Target, a bacterial high-potential iron-sulfur protein: MSKHNSGFNAERRRFFKIGLVGAASLLLAPAFGRAAEPGKPVDEKDPMATALGYVKDAKKVDVKKFPKRAGAEGKTQFCENCQFYAKKDAKTGACQIFAGGLVAAKGWCNSWTKKA

Starting design, a 64-residue helical minibinder: SKEEEIRKLKEKIRNTEKAIAILRKMARAVKDPKVRRQLRKEIRENEKELKKAKKKLEKVKASS

Structure prediction before any mutation:
Amino acid sequence: MSKHNSGFNAERRRFFKIGLVGAASLLLAPAFGRAAEPGKPVDEKDPMATALGYVKDAKKVDVKKFPKRAGAEGKTQFCENCQFYAKKDAKTGACQIFAGGLVAAKGWCNSWTKKA
Amino acid sequence: SKEEEIRKLKEKIRNTEKAIAILRKMARAVKDPKVRRQLRKEIRENEKELKKAKKKLEKVKASS
């Protein structure tokens, strides 16, 4: 919600929104921290993505921080071969760890799990 | 086929259980309260999906 658009009283606009119909209330933005929406690209700068070391290009992983991707076996880890990945198109897929948010097929995060 | 749907539902259940376990481990380790709150929300959403999948599996098995 952009209170800055009102220019005067963001709090007053929020308080006087009698026209806030039940449907609009039901569609309230999820709690802050909803960086990963189903079908929306995951932002590498999002706090959860940062905590997991998510990057769109697995070659850019900082292996000092995330040694799981170091070495020959670690270098084979990509979102597209992770258990939680569901392909959407050639370059992207939905990741269950990010609530169905879109991750890059050649990306990586520290929650990478080999498919069973 | 019905058997194939059962296999897909069982796989979805296993994947969701694993996702919940990973999210819970992360929620215990993360220091930032904002990130922890987001993780707890994700756990709740996955628990809802798990319940739905288990109910659907039982319904499909009962229709056999």

The site on the target is mostly loop, including Ala35 to Pro38, Gln83, Phe84 and Gln96 to Ala99, with a helical patch at Pro47, Met48, Ala51 and Leu52. All structures and binding outcomes here are computed predictions, not measurements. The starting design, the first parent sequence, has no reliable placement on the target.

The first step, E42W+N46L, is predicted to be deleterious. Both swaps put hydrophobic side chains at polar positions on binder helix 2. The binder still cannot be placed reliably, so no contacts explain the result.

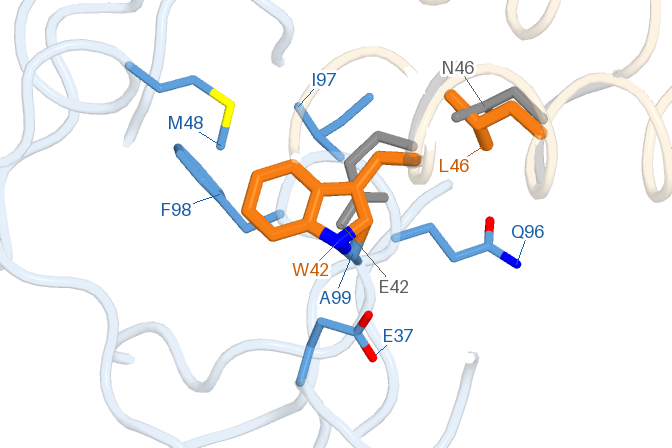
E42W+N46L near target Met48, Gln96 and Ile97, with old side chains gray, new ones orange and target residues blue. Throughout, dashed lines are the polar contacts of just the one model drawn; the text counts only contacts that most of the models share.

A19N+E42K is predicted to weaken binding. It adds an amide to binder helix 1 and reverses a charge on helix 2. With placement still uncertain, the cause is unclear.

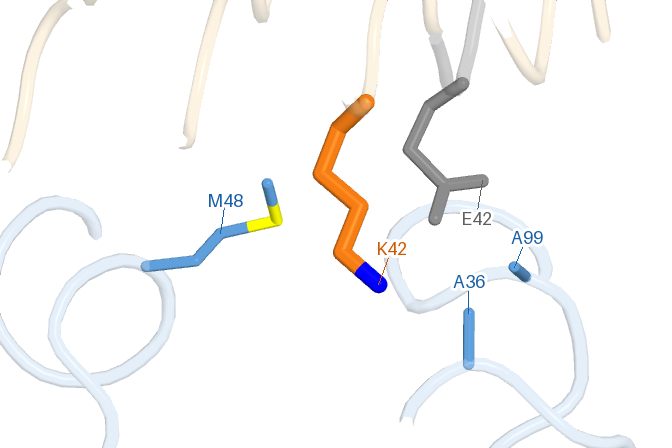
E42K beside target Ala36, Met48 and Ala99.

A19G+K34R is predicted to be damaging. Glycine may loosen binder helix 1, while arginine keeps the positive charge on helix 2, but there is no dependable complex to interpret.

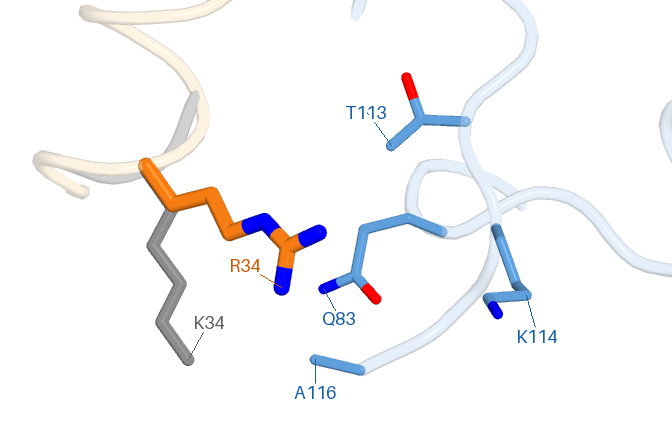
K34R with target Gln83, Thr113, Lys114 and Ala116.

With I22M+E45I, the modelled interface improves greatly. The binder now docks in a defined way, with Met22 on helix 1 lying against target Phe84, Ile97 and Ser111. Ile45 on helix 2 only grazes target Arg34. Flexible methionine may fit this largely hydrophobic patch better than branched isoleucine, though removing the charge of binder Glu45 could also matter. Both swaps enter the parent sequence.

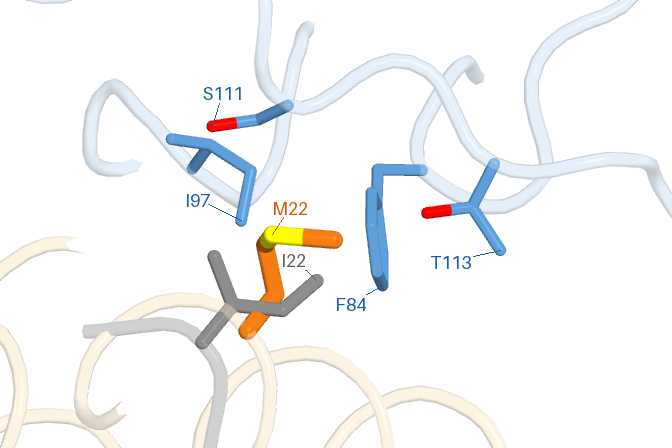
I22M among target Phe84, Ile97 and Ser111.

M22G+E42V is predicted to be strongly deleterious. Glycine gives up the packing of binder Met22. Binder Val42 meets target Ile97, but the salt bridge that Glu42 makes to target Arg34 is gone, as is its contact with target Met48. The binder shifts, and its Lys18 leaves target Gln83 and Phe84, plausibly because an anchor is missing.

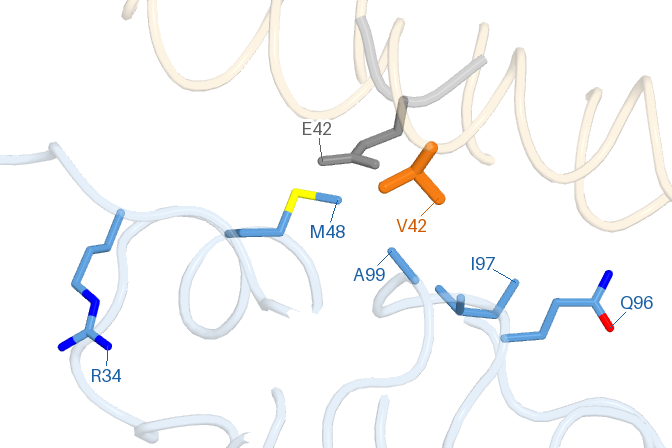
E42V with target Arg34, Met48 and Ile97.

N15A+M22T is predicted to weaken binding sharply, and the docking becomes unreliable. Alanine cannot make the hydrogen bond from binder Asn15 to target Gln83, and threonine probably lacks methionine's reach. Both smaller replacements for Met22 fare badly, though neither is tested alone.

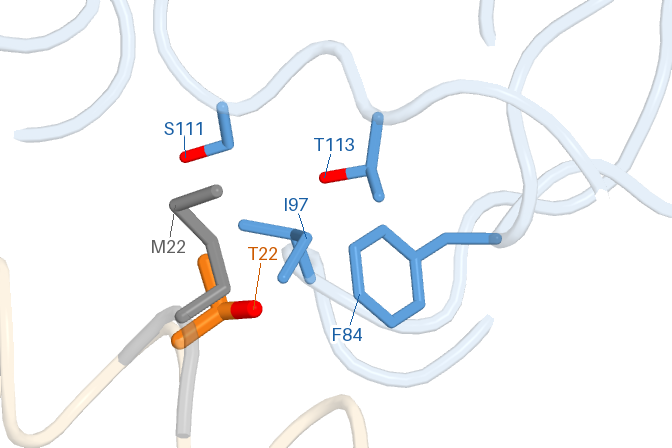
M22T facing target Phe84, Ile97 and Ser111.

The next step, K18M+E42N, is predicted to be highly advantageous. Binder Met18 rests on target Gln83 and Phe84 as lysine does, but without a charge. Binder Asn42 trades the salt bridge and Met48 contact for a hydrogen bond to the target's Ile97 backbone and packing against its Ala99. A short amide seems well suited to an exposed loop backbone. Elsewhere, binder Lys34 and Gln38 reach target Pro47, and Gln38 bonds to the target's Met48 backbone, while binder Asn46 loses a hydrogen bond to target Gln96. Both swaps are carried forward and share the credit.

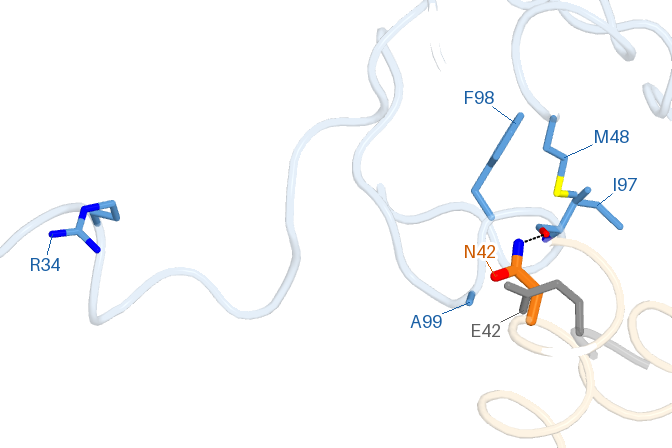
E42N alongside target Arg34, Ile97 and Ala99.

T16A+A19R is predicted to be severely damaging, leaving no trustworthy placement. In the parent sequence, Thr16 hydrogen-bonds to target Gln96 and Ala19 sits against target Phe84 and Gln96. The hydroxyl is now gone, and arginine is probably too large for alanine's space.

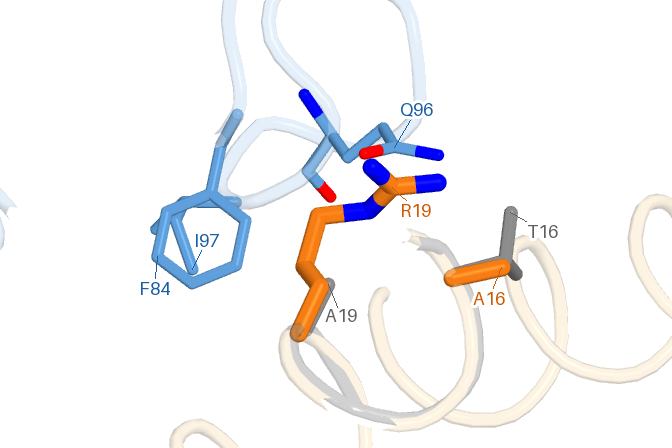
T16A+A19R overlaid near target Phe84, Gln96 and Ile97.

Under M18T+Q38F, the modelled interface deteriorates markedly. Binder Thr18 still touches target Gln83 and Phe84, and binder Phe38 still touches target Pro47 and Met48. However, the ring cannot make glutamine's hydrogen bond to the Met48 backbone. That loss, the ring's bulk or threonine's weak helix propensity could each contribute.

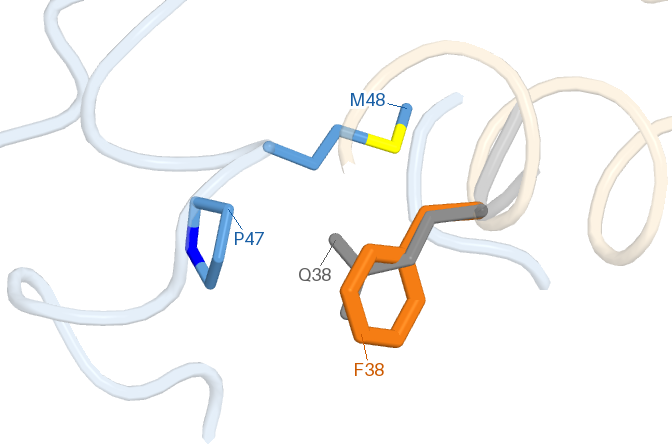
Q38F against target Pro47 and Met48.

A19T+N46I is predicted to weaken binding substantially. Binder Thr19 keeps target Phe84 and hydrogen-bonds to target Thr113, while binder Ile46 replaces a hydrogen bond to the target's Gln96 backbone with packing against Gln96 and Ile97. The binder moves, separating its Thr16 from target Gln96 and its Met18 from target Gln83 and Phe84. The new contacts apparently fail to make up for the displacement.

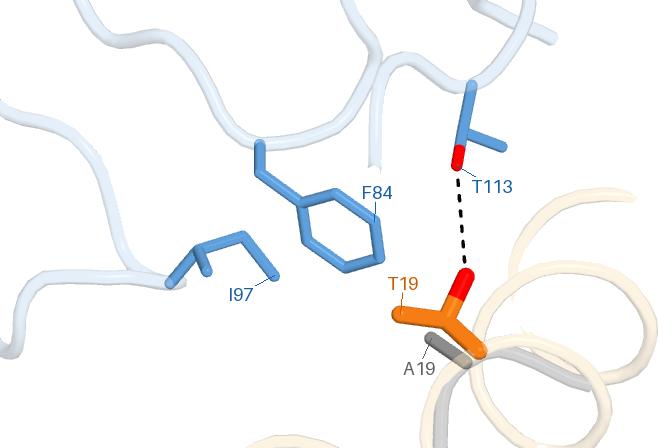
A19T with target Phe84, Ile97 and Thr113.

K12E+A19F is predicted to be highly deleterious, and the binder no longer docks convincingly. Its Lys12 only brushes target Gln96, whereas its Ala19 lies directly against target Phe84 and Gln96. Crowding by the new ring is the likelier cause, although the charge reversal cannot be excluded.

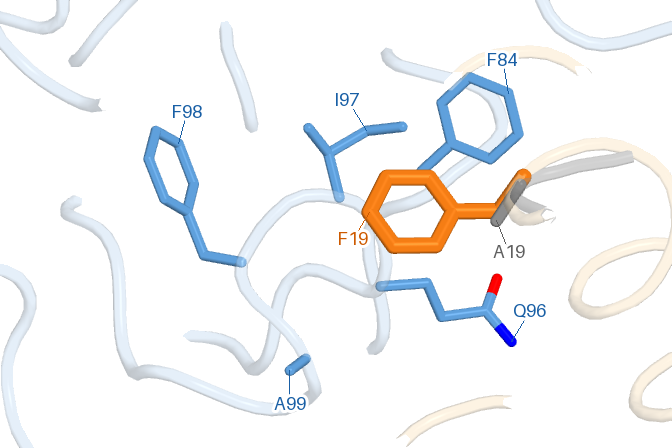
A19F overlaid beside target Phe84, Gln96 and Ile97.

K12F+Q38L is predicted to be neutral. Binder residue 12 stays at the fringe near target Gln96. Binder Leu38 retains the packing against target Pro47 and Met48 without the backbone hydrogen bond, and binder Asn42 gains contact with Met48. The bond therefore looks dispensable, and its loss alone is unlikely to explain M18T+Q38F. The parent sequence stays as it is.

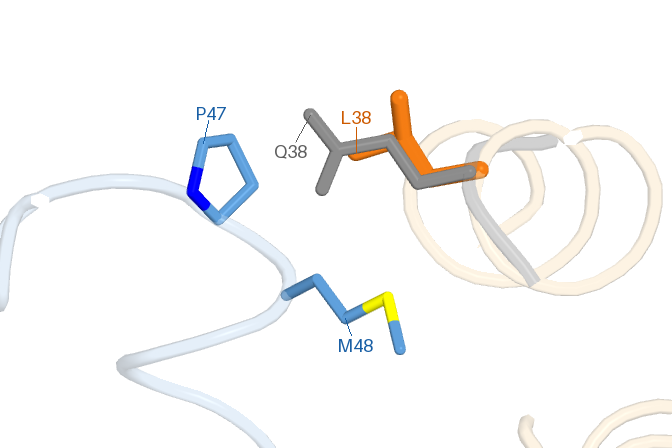
Q38L next to target Pro47 and Met48.

For T16S+L23E, the prediction is a severe weakening of binding, with no dependable docking. Serine keeps the hydroxyl that binder Thr16 offers target Gln96, but glutamate puts a charge where binder Leu23 meets target Ile97. Burying a carboxylate against that hydrocarbon side chain is probably the greater cost.

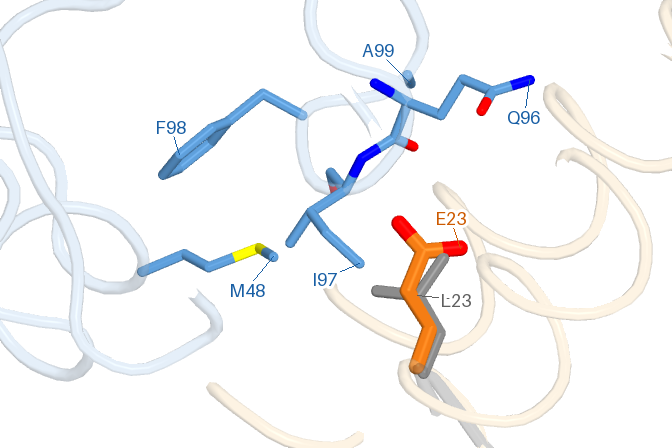
L23E overlaid near target Gln96, Ile97 and Phe98.

N15R+K41R is predicted to be beneficial. Binder Arg15 exchanges asparagine's hydrogen bond to target Gln83 for packing across target Gln83, Phe84 and Gln96. Where binder Lys41 has no stable partner, Arg41 touches target Ala35 and hydrogen-bonds to the target's Ala36 backbone. Arginine's reach seems to extend the interface on both helices. Binder Asn46 gains a hydrogen bond to target Gln96 as binder Thr16 loses its own, and binder Met18 leaves target Phe84. Both swaps join the parent sequence.

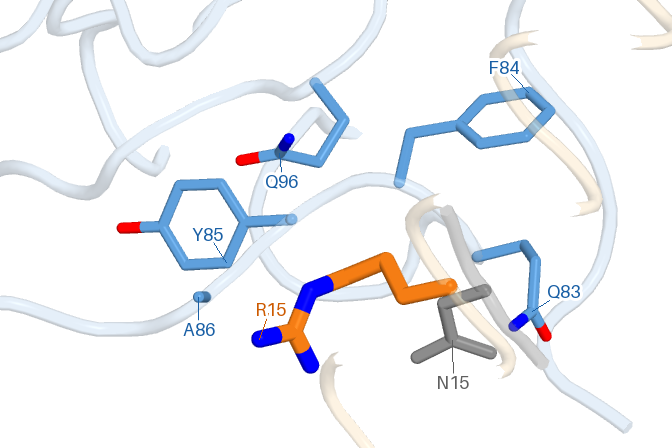
N15R with target Gln83, Phe84 and Gln96.

A19F+L23Y is predicted to be very damaging, and placement becomes uncertain. Aromatic rings replace binder Ala19, next to target Phe84 and Gln96, and binder Leu23, next to target Ile97. This face of helix 1 probably lies too close to the target to take such bulk.

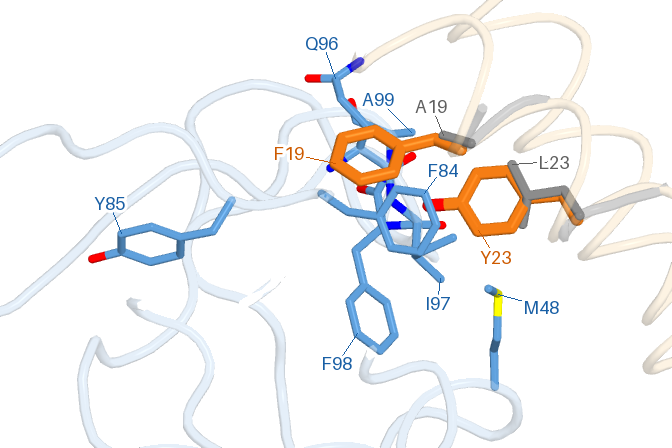
A19F+L23Y overlaid among target Phe84, Gln96 and Ile97.

L39M+R41I is predicted to be tolerated, with little change. Binder Met39 covers target Met48 as leucine does. Binder Ile41 keeps target Ala35 but loses the bond to the target's Ala36 backbone, suggesting that packing may suffice here. Neither swap is kept.

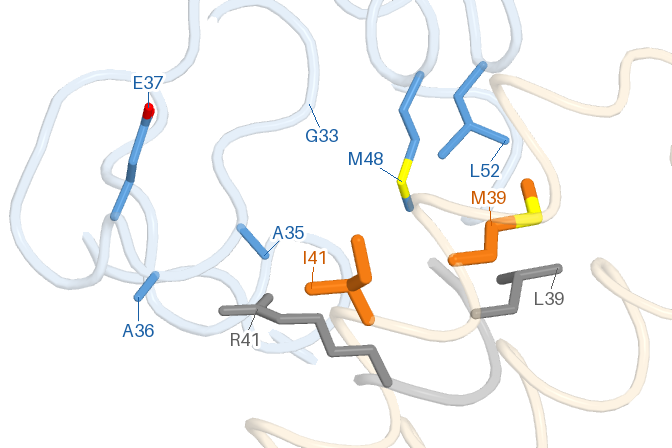
L39M+R41I near target Ala35, Ala36 and Met48.

With M18N+I45P, predicted binding is about unchanged. Binder Asn18 hydrogen-bonds to target Gln83 and touches target Phe84, and binder Pro45 keeps isoleucine's contact with target Ala99 despite proline's tendency to disrupt helices. Binder Thr16 regains its bond to target Gln96, but binder Arg15 leaves target Phe84 and Gln96, and binder Met26 leaves target Ile97. Gains and losses may cancel, and the parent sequence is retained.

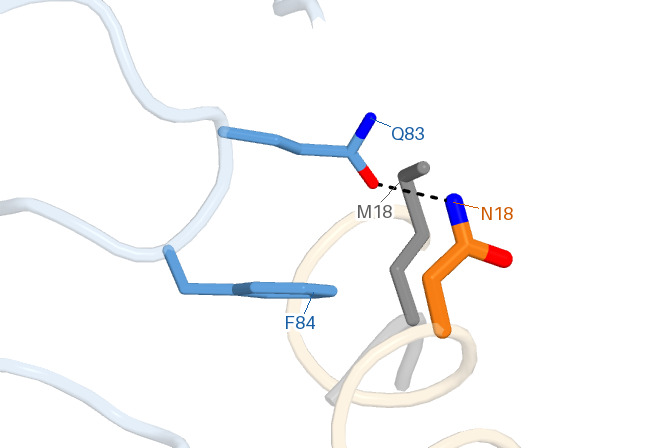
M18N beside target Gln83 and Phe84.

The best design overall carries N15R+K18M+I22M+K41R+E42N+E45I. Its interface is confidently modelled, and its predicted binding is far better than that of the start.

Final sequence: SKEEEIRKLKEKIRRTEMAIAMLRKMARAVKDPKVRRQLRRNIRINEKELKKAKKKLEKVKASS

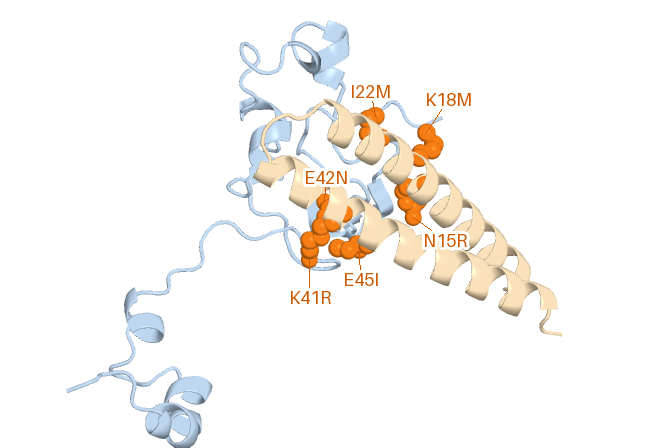
The final complex, with the target pale blue, the binder pale orange and side chains that differ from the start as orange spheres.

The predictions favor a binder whose helix 1 covers target Phe84 and Ile97 with a closely fitted nonpolar face: flexible Met22, small Ala19, and hydrophobic Leu23 and Met26. Beside these, long Arg15 spans target Gln83, Phe84 and Gln96, and binder position 18 accepts methionine or asparagine.

On helix 2, they favor short amides at positions 42 and 46 that hydrogen-bond to the target backbone at Ile97 and Gln96, with binder Ile45 against target Ala99. Binder Val35, Gln38 and Leu39 cover the target's helical patch around Pro47 and Met48, and binder Arg41 reaches target Ala35 and Ala36. Nonaromatic hydrophobic replacements appear tolerated at 38, 39 and 41.

The changes to avoid in the binder, all inferred from paired swaps, are enlarging Ala19, shrinking Met22, placing a charge or ring at 23, and possibly placing a ring at 38 or a hydrophobic side chain at 42 or 46.